Target, a bacterial single-stranded DNA-binding protein: MTNIAILTGRIARDPDTRETKGGTNVTGITVVTDRPLRDKDGKTYKDENGYTAKESEFHRVTCFNGLAKTVGQYCSKGQLVSVQGRIHYTQWEDKDGVARYGTEILADKVDFLSRGSGSGDENDNTEAPEID

Starting binder, a nanobody (VHH): QVQLQESGGGLVQAGGSLRLSCAASGRTISTLEMGWFRQAPGKEREFVAAISAYGGSTNYADSVKGRFTISRDNAKNTVYLQMNSLKPEDTAVYYCAANDFFWFSDEYHYWGQGTQVTVSS

The predicted pose of the binder on its target:
């Protein structure tokens, strides 16, 4: 059975890195993907500021252990990345018995597709804007 | 869903040893952060030990460091707490817990029913 998620998008905020109570190294990144909005004729259109109207989605991506250290050290806001991983869902009851739900992508691989402003080594690519 | 079932509690004399087990079902423990907590009567529940997801890194409360060892057996889907050099102040209900959602959460969301450990002087 297959559970694969692949995203190409930009990091929306600087990575958040921590060590859990059990010593798990965890880095969280939010990856933004955009899609242009289209009218009834299938054409894109401009928003009130003159930019192509778009819908943005913010994906929670969690990295563990060695990958967590690499992403936490080398990624920064605005960087274009490719993420491959699996979709993970959680469900629990809080102290009041209320059902709570979470979803995230557990990353297996993160490729750095553009130069970041972080402290890590620069990848060999200079990112060019995507061309439709 | 993760279901946790503790066993191995009981009465033991000070200086003795006891091993607690926590059998998990519904999910493999190799992808969970597993922990042990305890609660003595009239006190708040406190952290005892934890073992990392995807690895074997461990952390312990200062009060048990050097005496307690957390481990896991992925083939049996079971977490253990080996408790040595037990003291009367270790008397408590011991809970197994699991954390499955790491996105900025420090909460353990799955809990067992608890097992009583009583250490007599």
């Amino acid at each position: 059975m297959t559970n694969i998620a692949i995203l190409t998008g930009r990091i929306a905020r600087d990575p958040d890195t921590r060590e859990t109570k059990g010593g798990t190294n965890v880095t969280g990144i939010t990856v933004v993907t955009d899609r242009p909005l289209r009218d009834k004729d299938g054409k894109t259109y401009k928003d009130e500021n003159g930019y192509t109207a778009k819908e943005s989605e913010f994906h929670r991506v969690t990295c563990f252990n060695g990958l967590a250290k690499t992403v936490g050290q080398y990624c920064s806001k605005g960087q274009l990345v490719s993420v491959q991983g699996r979709i993970h869902y959680t469900q629990w009851e809080d102290k009041d018995g209320v059902a709570r739900y979470g979803t995230e992508i557990l990353a297996d691989k993160v490729d750095f597709l553009s130069r970041g402003s972080g402290s890590g080594d620069e990848n060999d690519n200079t990112e060019a804007p995507e061309i439709d | 869903q993760v279901q946790l079932q503790e066993s191995g509690g009981g009465l033991v004399q000070a200086g003795g040893s006891l091993r607690l087990s926590c059998a998990a079902s519904g999910r493999t423990i190799s992808t969970l952060e597993m922990g042990w907590f305890r609660q003595a009567p009239g006190k708040e529940r406190e952290f005892v030990a934890a073992i990392s997801a995807y690895g074997g890194s461990t952390n312990y409360a200062d009060s048990v460091k050097g005496r307690f060892t957390i481990s896991r057996d992925n083939a049996k889907n079971t977490v253990y707490l080996q408790m040595n050099s037990l003291k009367p102040e270790d008397t408590a209900v011991y809970y197994c817990a699991a954390n499955d959602f790491f996105w900025f959460s420090d909460e353990y969301h799955y809990w067992g029913q608890g097992t009583q450990v009583t250490v007599s002087s």

The site lay mostly on the target's β-strands, with a loop at Lys21 and Gly22. The starting binder's CDR1 and CDR2 met that loop and reached target Phe64, Arg86 and His88, while CDR3 contacted target Arg18, Gly28, Ile29, Arg60 and Thr90 through Trp92. Residues are numbered sequentially along each chain, not by an antibody scheme. All structures and binding outcomes here were computed, and none was measured.

The first variant changed threonine 31 to serine, tyrosine 54 to leucine and phenylalanine 101 to proline, one in each CDR. It scored far below the starting design, which remained the baseline, the best design so far. Binder Tyr54 had rested against target Phe64 and hydrogen-bonded to Arg86, while binder Thr31 and Phe101 had only grazed target Arg86 and Glu104, respectively. Leucine cannot supply that hydrogen bond, but the variant had no reliable pose and no single change could be blamed.

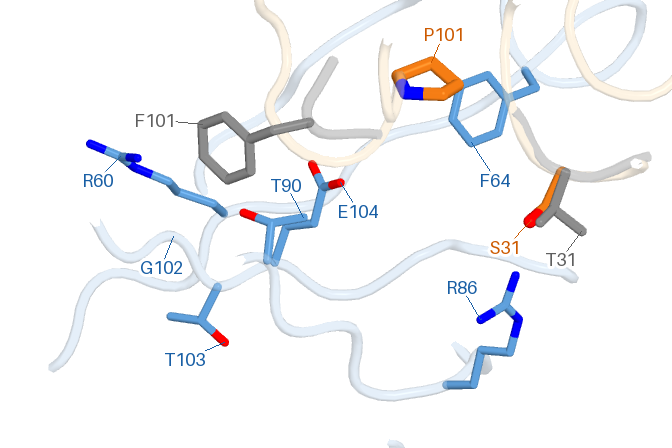
Phenylalanine 101 to proline and threonine 31 to serine, laid onto the earlier pose, with old side chains gray, new ones orange and target residues, including Arg86 and Glu104, blue. Here and below, any dashes link polar atoms that lie close in one sampled model; only those that persist from model to model count as bonds in the text.

Changing alanine 50 to histidine, tyrosine 54 to methionine and asparagine 59 to tyrosine, all in CDR2, made predicted binding weaker. Binder Ala50 had sat lightly against target Lys21 and Gly22, and binder Asn59 had hydrogen-bonded to that lysine's backbone. Larger side chains may have crowded the loop, or the loss of the binder's Tyr54 ring may have mattered, but the complex was too uncertain to tell.

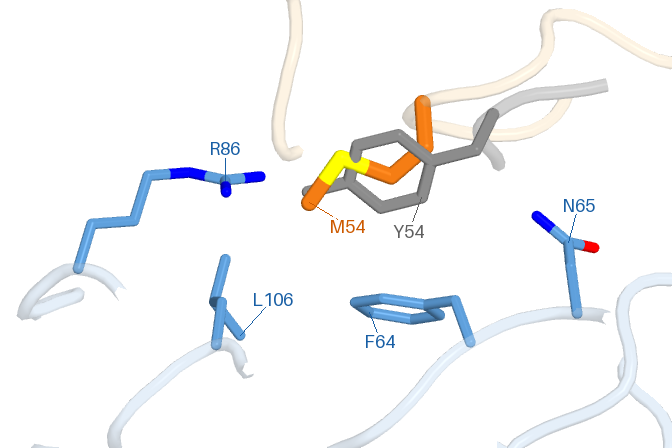
Tyrosine 54 to methionine, with target Phe64, Asn65 and Arg86.

A variant combining arginine 27 to threonine in CDR1 with phenylalanine 101 to asparagine and tyrosine 108 to aspartate in CDR3 came out behind in the prediction. Binder Arg27 had hydrogen-bonded to target His88, and binder Tyr108 had brushed target Lys21 and Gly22. The changes shortened the arginine and replaced two rings with small polar groups. Without a dependable pose, their effects could not be traced.

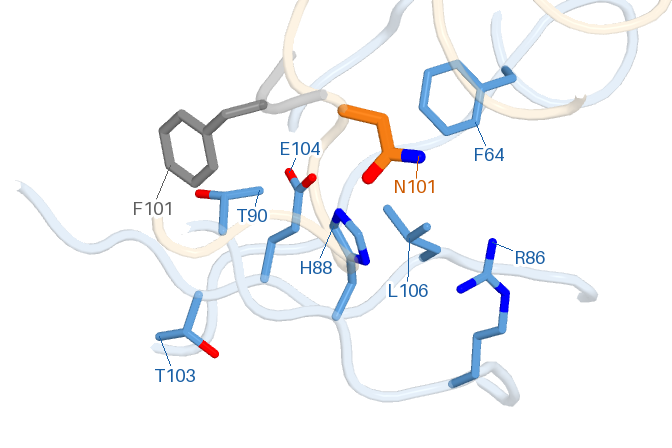
Phenylalanine 101 to asparagine, laid onto the earlier pose beside target His88, Thr90 and Glu104.

Together, tyrosine 54 to phenylalanine, phenylalanine 101 to glycine and histidine 109 to tyrosine were expected to reduce affinity. Binder position 54 lost the hydroxyl available to target Arg86, position 101 lost its side chain, and a larger ring replaced the CDR3 histidine that had leaned on target Trp92. Glycine may also have loosened CDR3, though the new contacts could not be established.

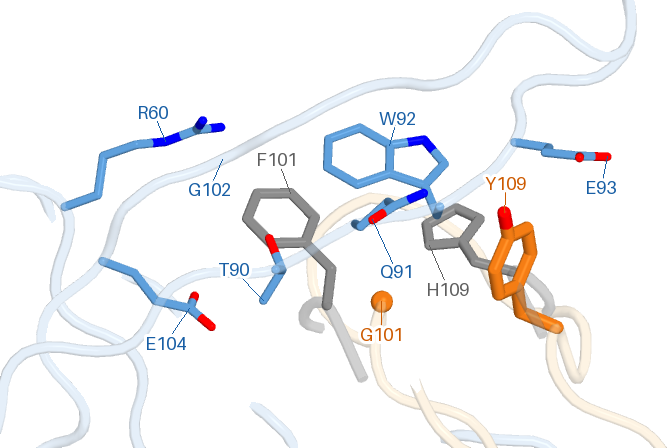
Phenylalanine 101 to glycine and histidine 109 to tyrosine, with target Thr90, Trp92 and Glu104.

Alanine 53 to tryptophan, alone in CDR2, scored above the starting design and became the baseline. The alanine's backbone had hydrogen-bonded to target Thr24, whereas the tryptophan lay against target Phe64. Binder Ala50 now packed with target Lys21, and binder Ser57 bonded to the backbone of target Gly22. Hydrogen bonds from binder Arg27 to target His88 and from binder Glu33 to target Thr24 were lost. Covering a hydrophobic ring and fitting the loop more closely probably outweighed those losses.

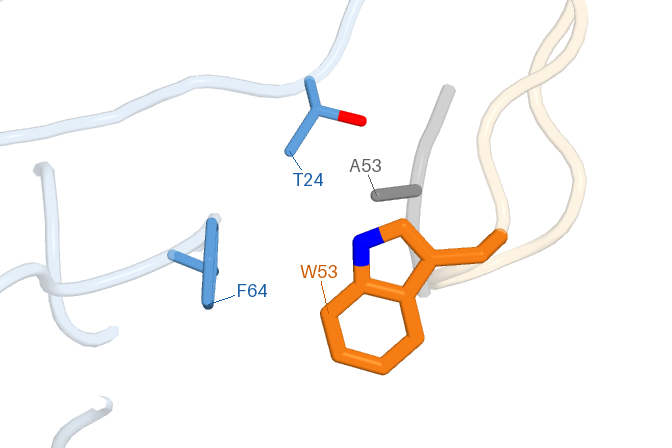
Alanine 53 to tryptophan, with target Thr24 and Phe64.

On that baseline, tryptophan 103 to arginine in CDR3 was inferior by the score. The tryptophan had covered target Gly28, Ile29 and Arg60, with its backbone hydrogen-bonded to target Glu104. Arginine kept only marginal contact with Arg60 and Glu104. A broad ring can lie over a strand glycine and neighbouring aliphatic surfaces, and a flexible, charged chain seemed a poor substitute.

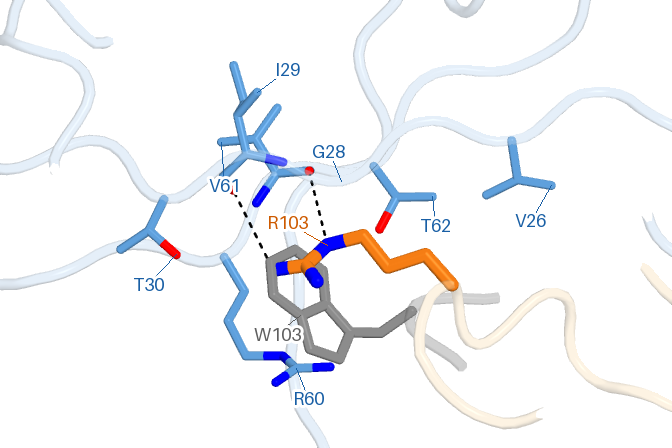
Tryptophan 103 to arginine, with target Gly28, Ile29 and Arg60.

The next variant changed serine 52 to asparagine, tryptophan 53 to phenylalanine and phenylalanine 101 to proline, and its predicted binding was much weaker. Of the replaced binder residues, only Trp53 had made substantial contact, with target Phe64, while Ser52 had just reached target Gly22 and Thr24. No trustworthy pose emerged. Proline at binder position 101 had now accompanied two large declines, which was suggestive but did not isolate it.

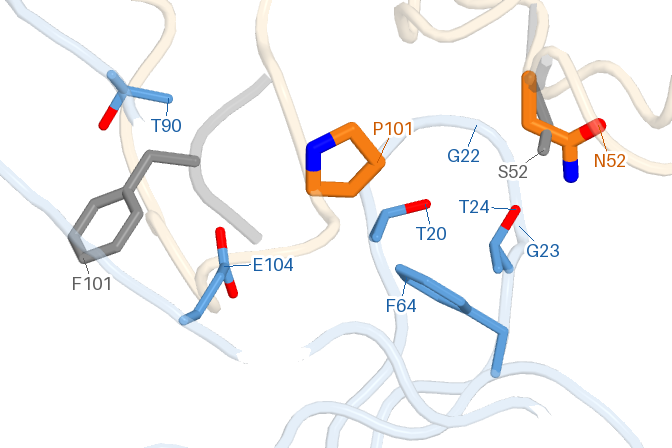
Phenylalanine 101 to proline and serine 52 to asparagine, laid onto the earlier pose near target Gly22, Thr24 and Glu104.

Another combined tryptophan 53 to phenylalanine, phenylalanine 101 to tyrosine and aspartate 106 to threonine. It came out ahead in the prediction, and all three changes entered the baseline. Binder Phe53 still met target Phe64, so the smaller ring sufficed for that contact. In CDR3, where Phe101 had skimmed target Glu104, Tyr101 packed against target Thr20, Thr24 and Phe64 and hydrogen-bonded to Thr24. Binder Asp106, originally salt-bridged to target Arg18, had by now only a faint contact with target Thr20, and threonine settled against both. Either CDR3 change could plausibly have helped, but the credit could not be divided.

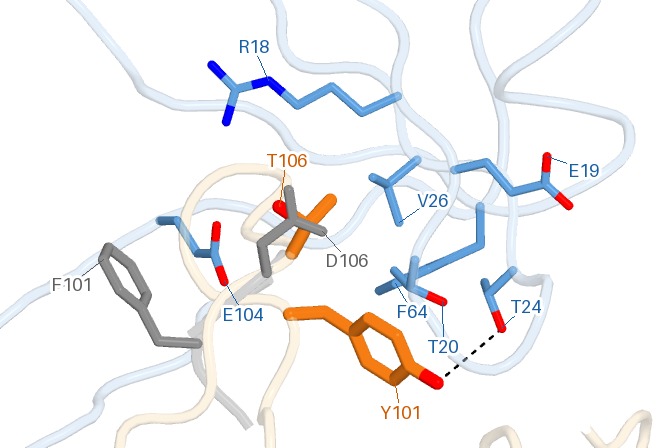
Phenylalanine 101 to tyrosine and aspartate 106 to threonine, with target Arg18, Thr20, Thr24 and Phe64.

Tyrosine 101 to proline, made alone, scored far below the new baseline. Proline retained contact with target Phe64 but gave up Thr20 and Thr24, including the hydrogen bond, and binder Phe102 came away from target Arg60. New contacts from binder Glu33 to target Thr20 and from binder Ser52 to target Thr24 did not compensate. Removing the aromatic ring while constraining the CDR3 backbone was the likely cost, consistent with both earlier variants carrying this proline.

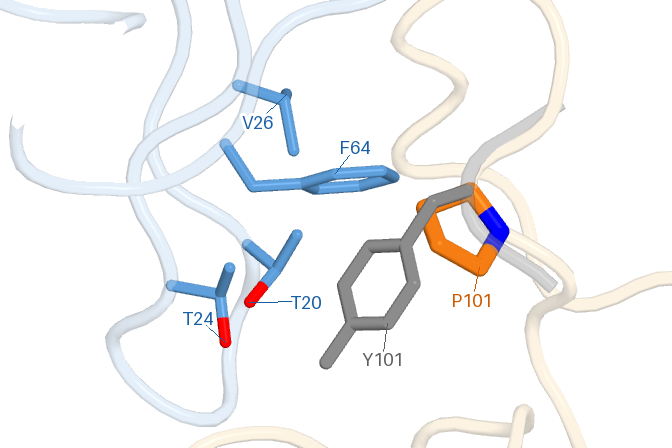
Tyrosine 101 to proline, with target Thr20, Thr24 and Phe64.

In CDR2, glycine 55 to glutamate was expected to reduce affinity. Neither residue touched the target consistently, so the contacts did not explain the result. Glycine may have permitted a loop shape less accessible to glutamate.

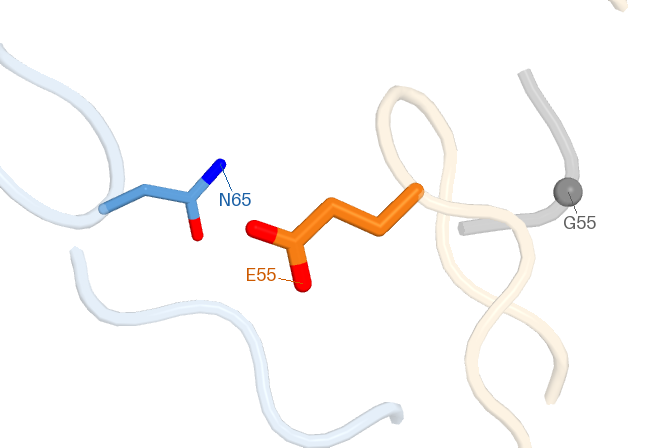
Glycine 55 to glutamate near target Asn65, with the old binder laid onto the new pose.

Tryptophan 103 to arginine was tried again on the current baseline and came out behind in the prediction. This time the backbone hydrogen bond to target Glu104 survived, as did packing with Arg60, but contact with Gly28 and Ile29 did not. The new arginine put its positive charge near that of target Arg60, which also lost its contact with binder Phe102. Repulsion may have contributed, although lost ring packing better fitted both attempts.

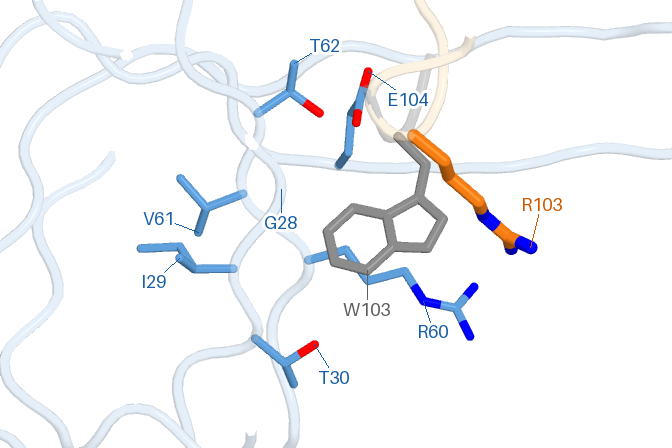
Tryptophan 103 to arginine, with target Gly28, Ile29, Arg60 and Glu104.

Combining serine 52 to asparagine, tryptophan 103 to arginine and threonine 106 to aspartate gave a variant far inferior by the score. It removed the binder's ring over target Gly28, Ile29 and Arg60 along with the threonine against target Arg18 and Thr20, and it could not be placed with confidence. The decline exceeded that for arginine alone, suggesting an added cost from one or both accompanying changes.

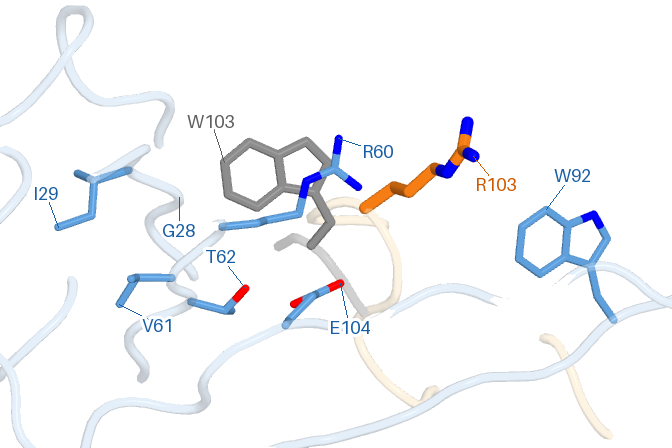
Tryptophan 103 to arginine, with target Ile29, Arg60, Trp92 and Glu104.

With tyrosine 54 changed to proline, predicted binding was weaker. In this baseline the tyrosine had no persistent target contact, and proline only grazed target Asn65. The loss appeared next door, where binder Phe53 left target Phe64. Proline probably reshaped CDR2 enough to displace the neighbouring ring.

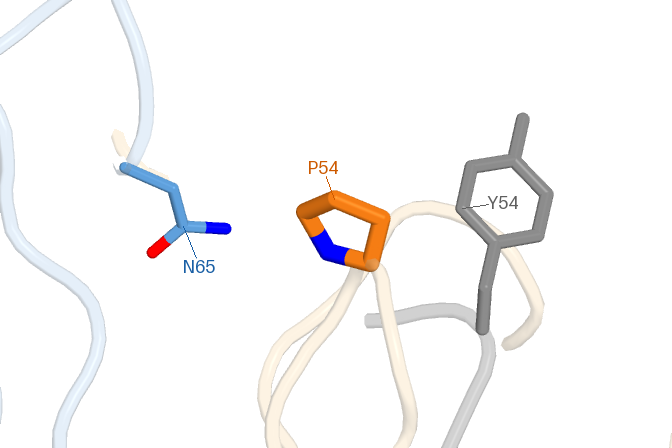
Tyrosine 54 to proline near target Asn65, with the old binder laid onto the new pose.

Serine 52 to asparagine, on its own, scored below the baseline. Both residues made only light contact with target Gly22 and Thr24, leaving no evident explanation at the interface. One possibility was that the larger amide fitted less easily beside the target loop.

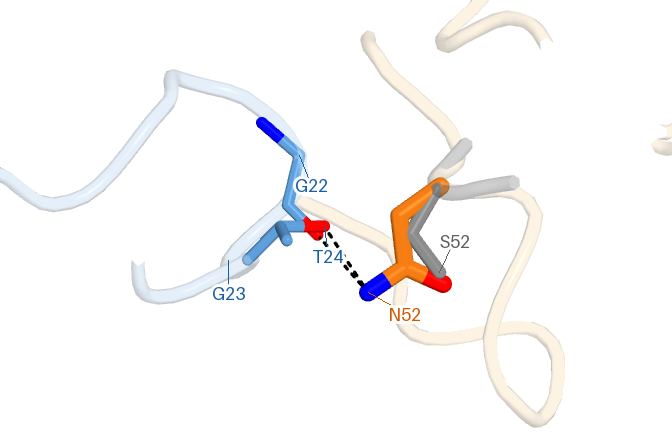
Serine 52 to asparagine, with target Gly22, Gly23 and Thr24.

Serine 105 to proline in CDR3 was expected to enhance affinity and was carried into the baseline. Serine had scarcely reached target Thr20 and Val26, whereas proline nestled against Arg18 and Val26. The pose shifted as well. Binder Glu33 gained packing with target Thr20, and binder Ser52 closed on target Gly22 and hydrogen-bonded to Thr24. Binder Tyr101 left target Thr20, Thr24 and Phe64 for the surface around Thr90 and Glu104. Proline's nonpolar ring likely suited the valine and the arginine's aliphatic stem, though the wider rearrangement may have mattered as much.

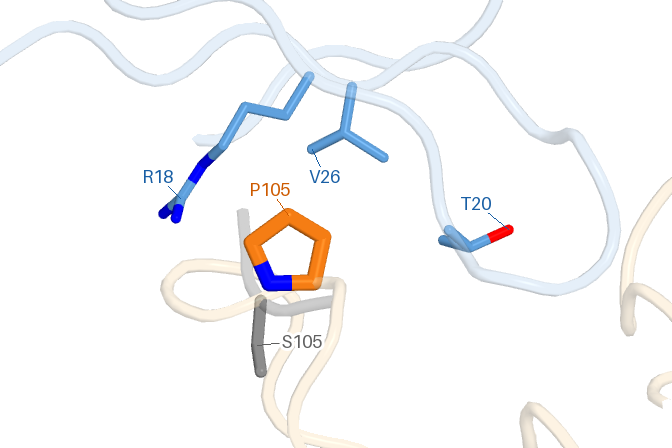
Serine 105 to proline, with target Arg18, Thr20 and Val26.

Tyrosine 110 to phenylalanine, at the end of CDR3, came out far behind in the prediction. The tyrosine had hydrogen-bonded to target Thr90 and the backbone of Gln91 while resting against Trp92. Phenylalanine packed with Gln91 and Trp92 but made neither bond, and binder Ser52 lost its packing with target Gly22. Because only a hydroxyl was removed, its hydrogen bonds appeared to be an anchor that ring contact could not replace.

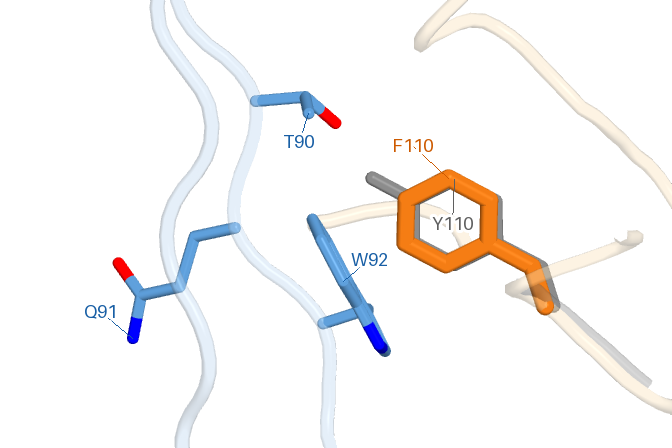
Tyrosine 110 to phenylalanine, with target Thr90, Gln91 and Trp92.

Changing serine 57 to arginine in CDR2 left predicted binding about the same, and the baseline kept serine. A hydrogen bond to the backbone of target Gly22 gave way to one with the backbone of Gly23, plus some packing there. One hold on the target's main chain had apparently been traded for a comparable one.

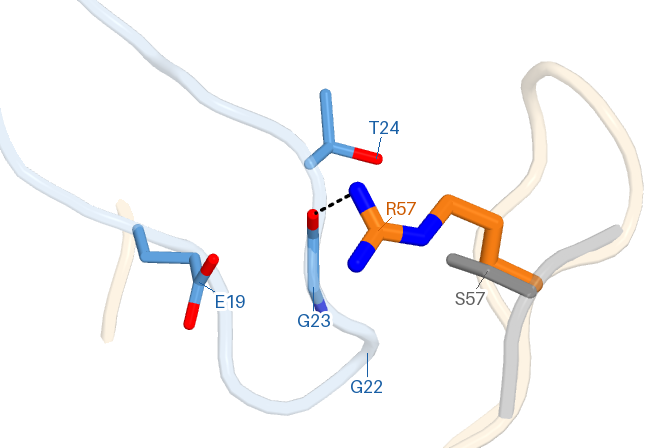
Serine 57 to arginine, with target Gly22 and Gly23.

Histidine 109 to valine in CDR3 scored far below the baseline. The histidine had lain against target Trp92, and the variant yielded no reliable pose. A short, branched side chain may have been unable to reproduce that ring contact. Tyrosine here had also been part of a lower-scoring variant, though among other changes, so there was no evidence that just any ring would serve.

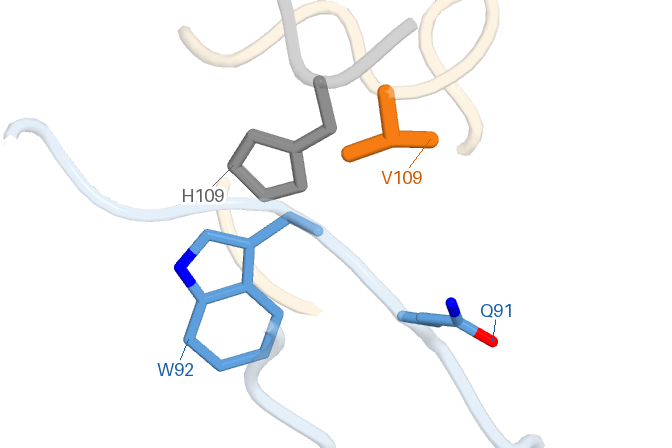
Histidine 109 to valine, with target Gln91 and Trp92.

The best design overall carried alanine 53 to phenylalanine, phenylalanine 101 to tyrosine, serine 105 to proline and aspartate 106 to threonine. It was far superior to the starting design by the score, and its interface was predicted with confidence.

Final binder: QVQLQESGGGLVQAGGSLRLSCAASGRTISTLEMGWFRQAPGKEREFVAAISFYGGSTNYADSVKGRFTISRDNAKNTVYLQMNSLKPEDTAVYYCAANDYFWFPTEYHYWGQGTQVTVSS

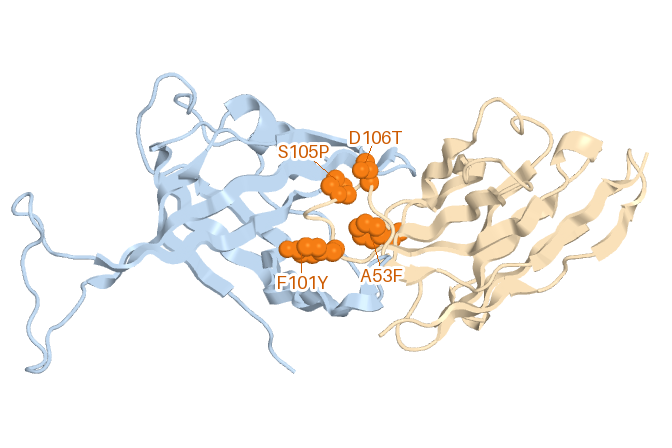
The whole final complex, with the target pale blue, the binder pale orange and side chains that differ from the start as orange spheres.

The predictions favored an aromatic CDR3 spread across the target's strands. Binder Trp103 supplied a broad ring over target Gly28, Ile29, Arg60 and Val61. Binder Tyr101 hydrogen-bonded to target Arg60 and the backbone of Thr103 while packing with Thr90, Trp92 and Gly102 through Glu104. Binder His109 and Tyr110 both met target Trp92, with the tyrosine also bonding to target Thr90 and Gln91. Single changes at each of these binder positions weakened predicted binding. Compact, nonpolar proline was favored at binder position 105, against target Arg18 and Val26, as was an aromatic ring at binder position 53, against target Phe64.

Around the target's Lys21 and Gly22 loop, the favored design kept small or polar binder residues in Glu33, Ala50, Ser52, Ser57 and Asn59, while its framework Phe37 and Phe47 and CDR3 Tyr108 flanked the lysine. Binder position 57 tolerated arginine. The predictions disfavored proline at binder positions 54 and 101, arginine at 103, asparagine at 52, glutamate at 55, valine at 109 and removal of the hydroxyl at 110.